Q: The target is a DUF4412 domain-containing protein: MKILRSVQILLLFMLASTGVWATGAHNFHTSLTRIDFKKDDKVLEISTQLFKHDLLPLLEKKLGKRVELDQTPGIDAVIFEYLNANFVLTDKSGEVKKLVWVGMEADVESVRVFFKTDSANGPDGYSLRNTLFFESFPEQSNLVICHFNGKKADLAFKVGDKTKTITANKRESTK

The starting binder is a nanobody, numbered sequentially along its chain: QVQLQESGGGLVQPGGSLRLSCAASGTIEDMIMLGWYRQAPGKERELVASILIEDKKYYAESVEGRFTISRDNVKNTLYLQMNSLKPEDTAMYYCRDYLDNSWGQGTQVTVSS

Predicted complex (target, then binder):
């Protein structure tokens, strides 16, 4: 009874999921990055949210096999290699910042990747190149929000964009 | 953590209109990516529409041309204008802040004669 119902529910769910995708999800190509300057620690804490429908096909093509984020050995290194190639932060002196992996979390729709880099005075005046998924989707938008020293900067990257400077463009009006 | 609260759901006849509202504890203008999702009984939650900080908008094919996502920075509210409603639009509707991965509790929309 339980075993049969569990198998039938799983099979029906698997069959339903093969025929029904969330409408619009495969046409919605965006990454979201949050950068937080932790002044006391002199570090930028960074999280990048990626859709699984964008990430998994890219990883599977690269590895030539199916990928399960919680099961595939070394998958975090493959993801981080891709991030390092496509998310490049350069300080005011022209030095490329070394990114350090912290971890990742996945839910049904998305993967959130956490990493960090040293920053003595914060990201104001740094240059950023964010070309995530540009090779895959002409409609890709890569959004970045930076918080530092009570200020913020918003950046948007579309296919064809180059580096952009992180510049505080709006003060928070209320504390 | 951003708190989100939907309102404006209800019972409406086919062809009718409803406007959903989503209030946020943070400043909507500063939320770089927001969305509306819906879940009908027995189905998975699905994306309806999303709006990015530059007002770039995405719509599910099933609602394009009938639904409009927008935000009002003065009222600090995210909206979903739903026109030409169909029985297939019956669902619990949720707003989402993608960056914080926050969801509202939902508002029920029922399209029935």

A: None of these binders has been made or tested, so every structure and outcome here is a prediction.

Q: The binder's Tyr58 rests against the target's Phe28. What would you expect from Y58V?

A: Expect much weaker binding. Valine still touches Phe28, but the binder shifts. Its Leu47 leaves that ring and its Lys56 loses hydrogen bonds to the target's Glu139 and Ser141, although its Arg96 gains a salt bridge to target Asp107. The larger aromatic side chain probably holds this region in place.

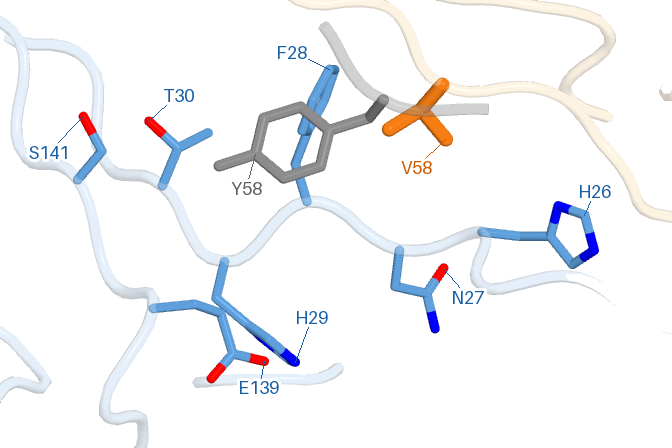
Y58V near target Asn27 and Phe28, with the old side chain gray, the new one orange and target residues blue. Here and below, any dashes link polar atoms that lie close in one sampled model; the description keeps to bonds found in a majority of the models.

Q: Rate E54T, Y58S and L99F together. Besides Tyr58, they replace the binder's Glu54, which grazes target Ala156, and its Leu99, which contacts target Leu32, Arg34 and Ile145.

A: Very harmful, most likely. No reliable binding arrangement emerges, so there are no contacts to interpret. Losing the Tyr58 ring again is a plausible cause.

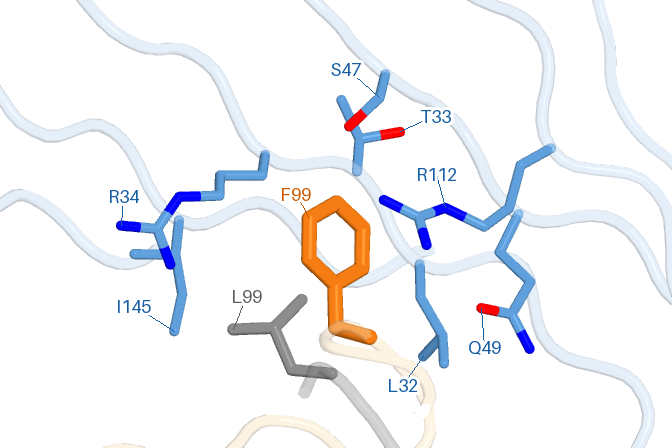
L99F beside target Leu32, Arg34 and Ile145.

Q: Are D30I, I32V and L99I likely to make the binder stickier? Its Asp30 forms salt bridges with target Lys152 and Lys170, its Ile32 touches target Leu143 and Ile145, and its Leu99 shares Ile145.

A: No, likely less sticky. The binder shifts and both salt bridges go, while its Val32 loses target Leu143 and its Ile99 loses target Arg34. Lost charge pairing and thinner packing may both contribute.

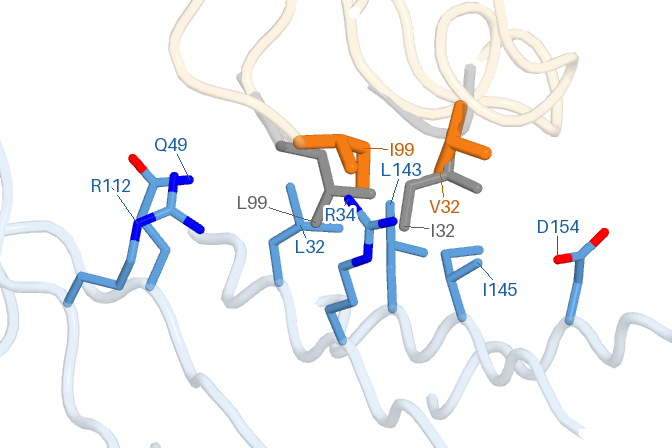
L99I and I32V among target Leu32, Arg34, Leu143 and Ile145.

Q: Suppose L99Y alone replaces the leucine lying against target Leu32, Arg34 and Ile145. What happens to binding?

A: It probably weakens. Tyrosine hydrogen-bonds to the target's Arg34 and His147 but leaves its Leu32. The polar contacts apparently fail to repay the lost hydrophobic one.

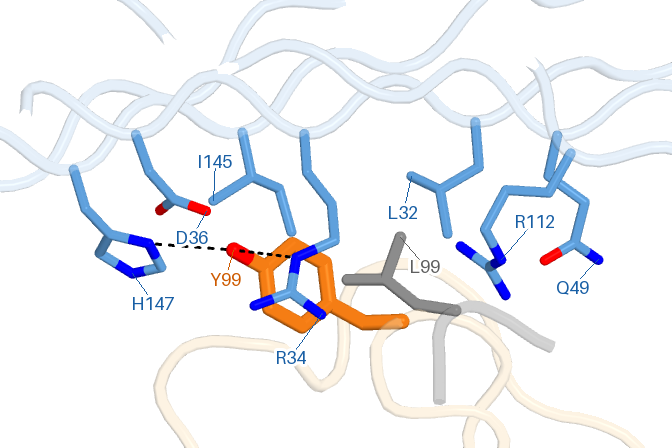
L99Y with target Leu32, Arg34, Ile145 and His147.

Q: The binder's Ser50 sits against target Phe28. Predict which way S50W shifts affinity.

A: Downward; affinity likely drops sharply. The binder finds no dependable placement, perhaps because tryptophan is too bulky for the space beside Phe28.

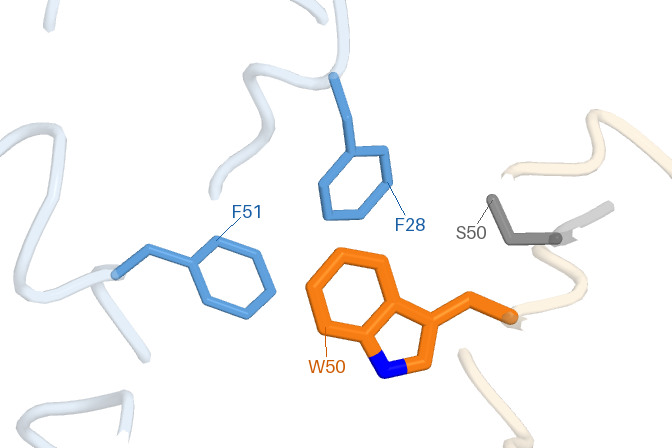
S50W near target Phe28 and Phe51.

Q: What would you expect from I32M, in CDR1, where isoleucine touches target Leu143 and Ile145?

A: Expect stronger binding, probably. Methionine keeps both contacts and adds the target's Leu32 and Asp154, although binder Met33 loses target Phe51. A longer, flexible side chain seems to fit across these strands better. This becomes the running best.

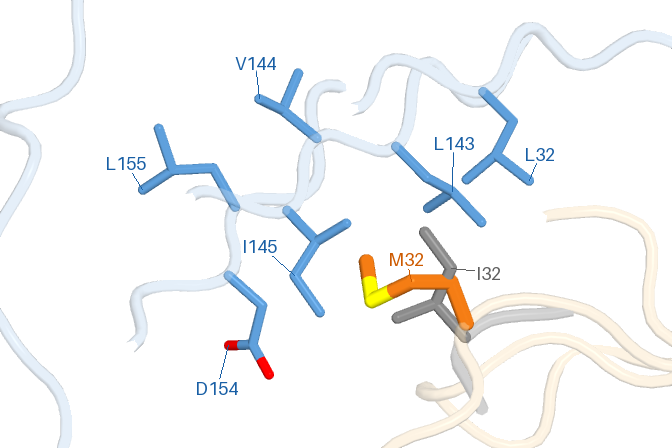
I32M against target Leu32, Leu143, Ile145 and Asp154.

Q: Rate adding D30T, Y58F and N101R. The binder's Asp30 pairs with target Lys152, its Tyr58 touches target Asn27 and Phe28, and its Asn101 brushes target Asp107 and Arg112.

A: Neutral, most likely, so they are not kept. The binder shifts, Thr30 loses the salt bridge, and Phe58 preserves the ring contacts. Arg101 pairs with the target's Glu105 and Asp107 but approaches its positive Arg112. Gains and losses may cancel.

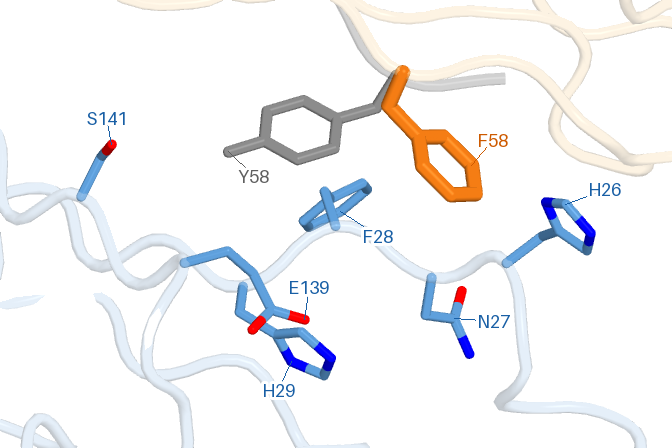
Y58F beside target His26, Asn27 and Phe28.

Q: Are T27Q, M32Y and K56Y likely to make it stickier? The binder's Thr27 has no lasting contact, its Met32 covers the patch around target Leu143, and its Lys56 hydrogen-bonds to target Ser141 and the Glu139 backbone.

A: No, likely far less sticky. Gln27 stays unengaged, Tyr32 trades some hydrophobic packing for hydrogen bonds, and Tyr56 loses both of lysine's bonds. The binder shifts, breaking the bonds from its Tyr37 and Arg96 to target Glu109. Several anchors fail together, so the blame is unclear.

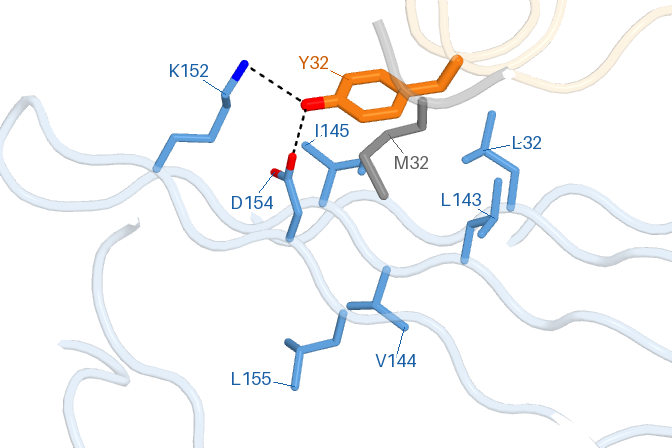
M32Y among target Leu143, Ile145, Lys152 and Asp154.

Q: Suppose D30I, Y98L and N101W are introduced. The binder's Asp30 pairs with target Lys152, its Tyr98 touches target Phe51 and bonds through its backbone to target Arg112, and its Asn101 makes only glancing contact. What happens?

A: Binding probably weakens greatly. No convincing complex is predicted, so contacts cannot show which mutation is responsible.

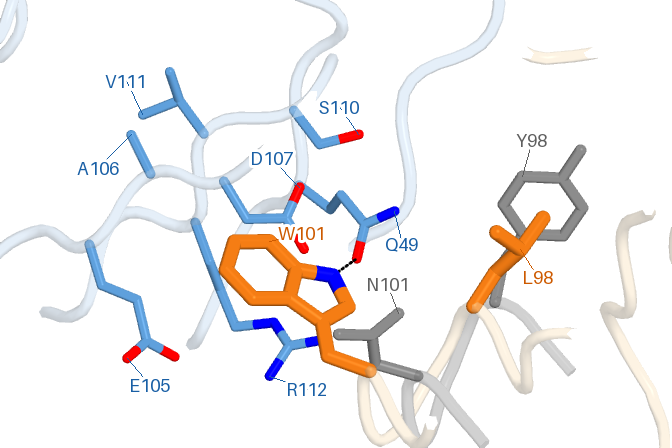
N101W and Y98L near target Gln49, Asp107 and Arg112.

Q: Predict the direction for T27N, S50L and Y98L. The binder's Thr27 is essentially free, its Ser50 meets target Phe28, and its Tyr98 meets target Phe51.

A: Downward; affinity likely drops. Asn27 only skims target Thr174 and both leucines keep the old partners, but binder Lys56 loses its bond to target Glu139. Crowding at position 50 or the missing ring at 98 could be responsible.

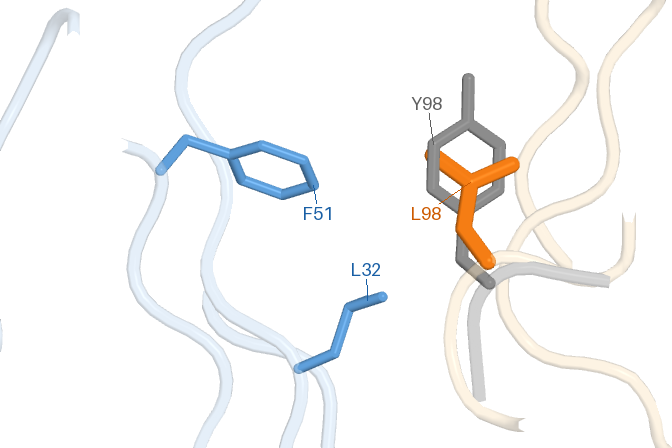
Y98L by target Leu32 and Phe51, with the old binder overlaid on the new pose.

Q: What would you expect from E54T alone? In the running best, this CDR2 glutamate leans on target Ala156.

A: Expect stronger binding, probably. Threonine only grazes target Leu143 and Ala156, while binder Leu52 gains contact with target Thr30. The contacts explain little, though a shorter, uncharged residue may let the loop settle. E54T joins I32M in the running best, despite its earlier appearance in a poor combination.

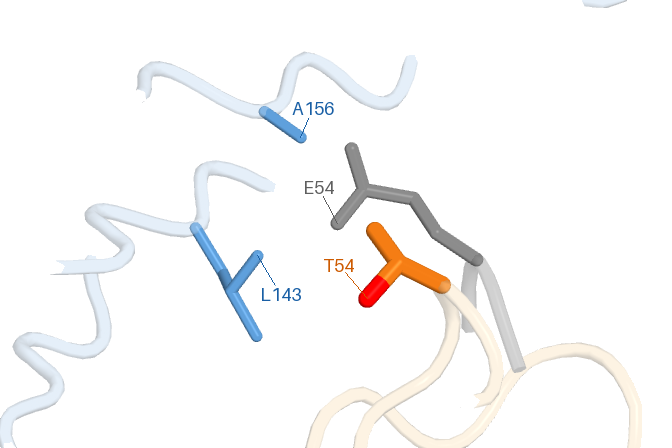
E54T near target Leu143 and Ala156.

Q: Rate K56R, R96K and N101D. The binder's Lys56 bonds to target Glu139 and Ser141, its Arg96 pairs with target Glu109 close to the positive Arg112, and its Asn101 brushes target Asp107 and Arg112.

A: Neutral, most likely, and the running best stands. Arg56 and Lys96 preserve the old bonds, with lysine avoiding the nearby like charge. Asp101 pairs with the target's Arg112 but sits near its Asp107, so repulsion may offset attraction.

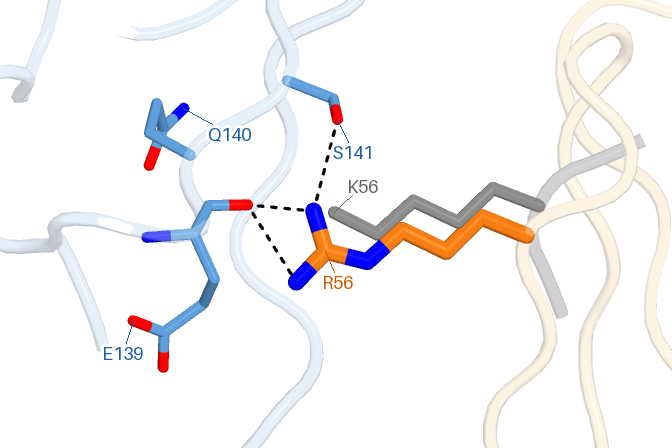
K56R beside target Glu139 and Ser141.

Q: The binder's Ile53 touches target Leu143. Is I53V likely to make it stickier?

A: No, likely unchanged, so it is left out. Valine hardly reaches Leu143, and binder Leu99 loses target Arg34, suggesting that neither contact contributes much here.

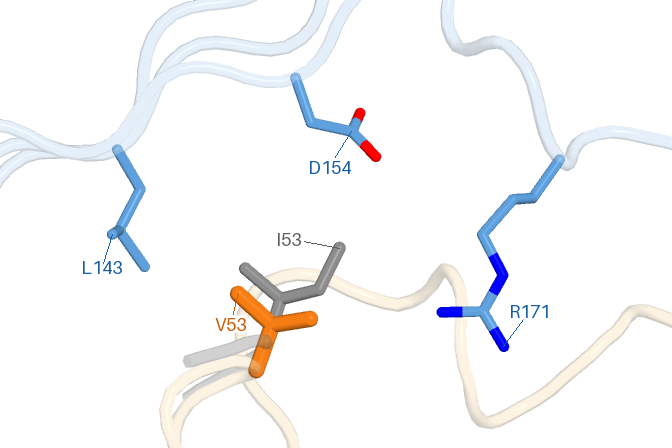
I53V near target Leu143 and Asp154.

Q: Suppose L52S replaces the leucine lying on target Thr30 and Leu143. What happens to binding?

A: It probably weakens. Serine loses Thr30 and scarcely meets Leu143, and binder Lys56 loses its bond to target Ser141. Leucine seems both to cover this surface and to steady CDR2.

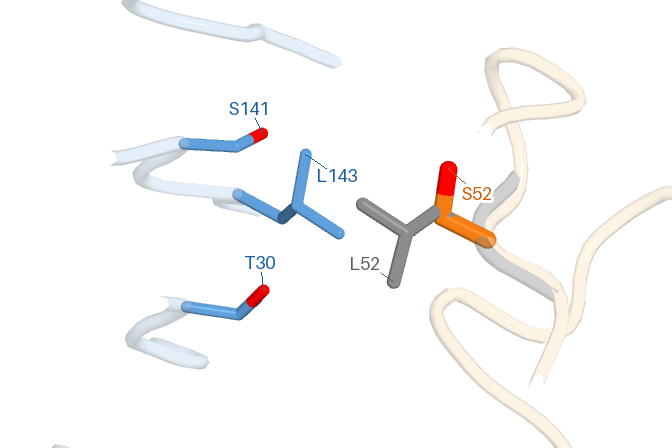
L52S with target Thr30, Ser141 and Leu143.

Q: Predict the direction for M32Y alone. The methionine now lies along target Leu143, Val144 and Ile145.

A: Downward; affinity likely drops. Tyrosine keeps Ile145 and hydrogen-bonds to target Lys152 and Asp154, but gives up Leu143 and Val144. As at binder position 99, new hydrogen bonds seem a poor exchange for hydrophobic fit.

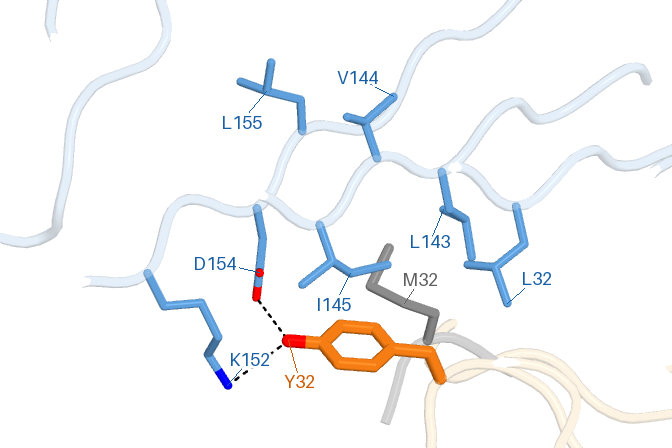
M32Y beside target Leu143, Val144, Ile145, Lys152 and Asp154.

Q: What would you expect from I53M, R96K and L99F? The binder's Ile53 touches target Leu143, its Arg96 pairs with target Glu109 near Arg112, and its Leu99 contacts target Arg34.

A: Expect stronger binding, probably, and all three enter the running best. Met53 extends over target Leu143, Ile145 and Asp154. Lys96 keeps the salt bridge without the close like charge. Phe99 spans target Leu32, Arg34, Ser47, Gln49 and Arg112, taking over the backbone bond to Arg112 from binder Tyr98. Broader packing plausibly helps, but no single mutation can be credited.

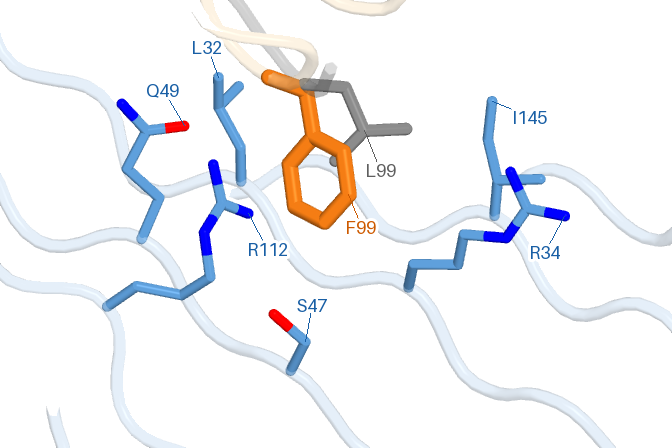
L99F among target Leu32, Arg34, Ser47, Gln49 and Arg112.

Q: Rate Y98F. This CDR3 tyrosine now touches target Phe28 and Phe51, and its backbone bonds to target Gln49.

A: Neutral, most likely, so tyrosine stays. Phenylalanine loses Phe28 but retains Phe51 and the backbone bond, suggesting the hydroxyl is dispensable.

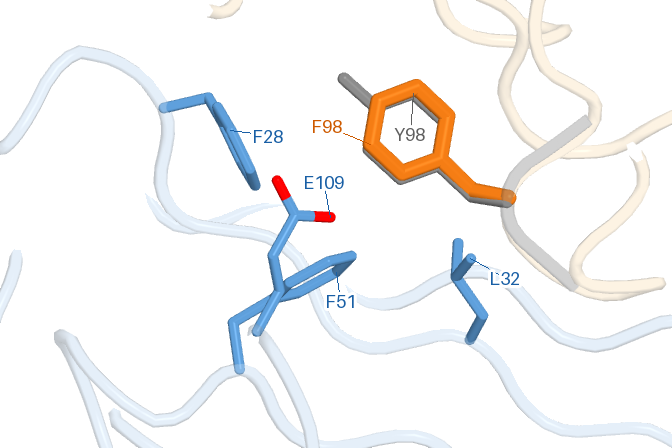
Y98F near target Phe28 and Phe51.

Q: Which design is best overall?

A: The one carrying I32M, I53M, E54T, R96K and L99F, which has a confidently modelled interface and is predicted to bind far better than the start: QVQLQESGGGLVQPGGSLRLSCAASGTIEDMMMLGWYRQAPGKERELVASILMTDKKYYAESVEGRFTISRDNVKNTLYLQMNSLKPEDTAMYYCKDYFDNSWGQGTQVTVSS

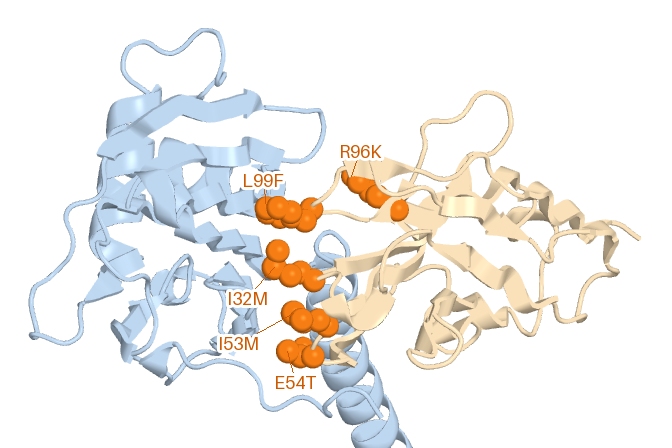
The final complex, with the target pale blue, the binder pale orange and the mutated side chains as orange spheres.

Q: What does this target want from a binder?

A: The predictions favor broad hydrophobic coverage of the target's strands around Leu32, Leu143 and Ile145. On the binder, that means flexible methionine at 32 and leucine at 52, with Met53 and Phe99 favored as a set alongside Lys96. Threonine suits position 54 better than glutamate. Around the target's Phe28 and Phe51, they favor an aromatic ring at binder position 58 and, less certainly, a ring at 98 and a small residue at 50.

The best predicted design also keeps its polar anchors: binder Asp30 to target Lys152, binder Lys56 to target Glu139 and Ser141, and binder Tyr37 and a positive residue at 96 to target Glu109. The predictions argue against shrinking binder residue 52 or 58, placing tryptophan at 50, or trading hydrophobic contact for tyrosine's hydrogen bonds at 32 or 99.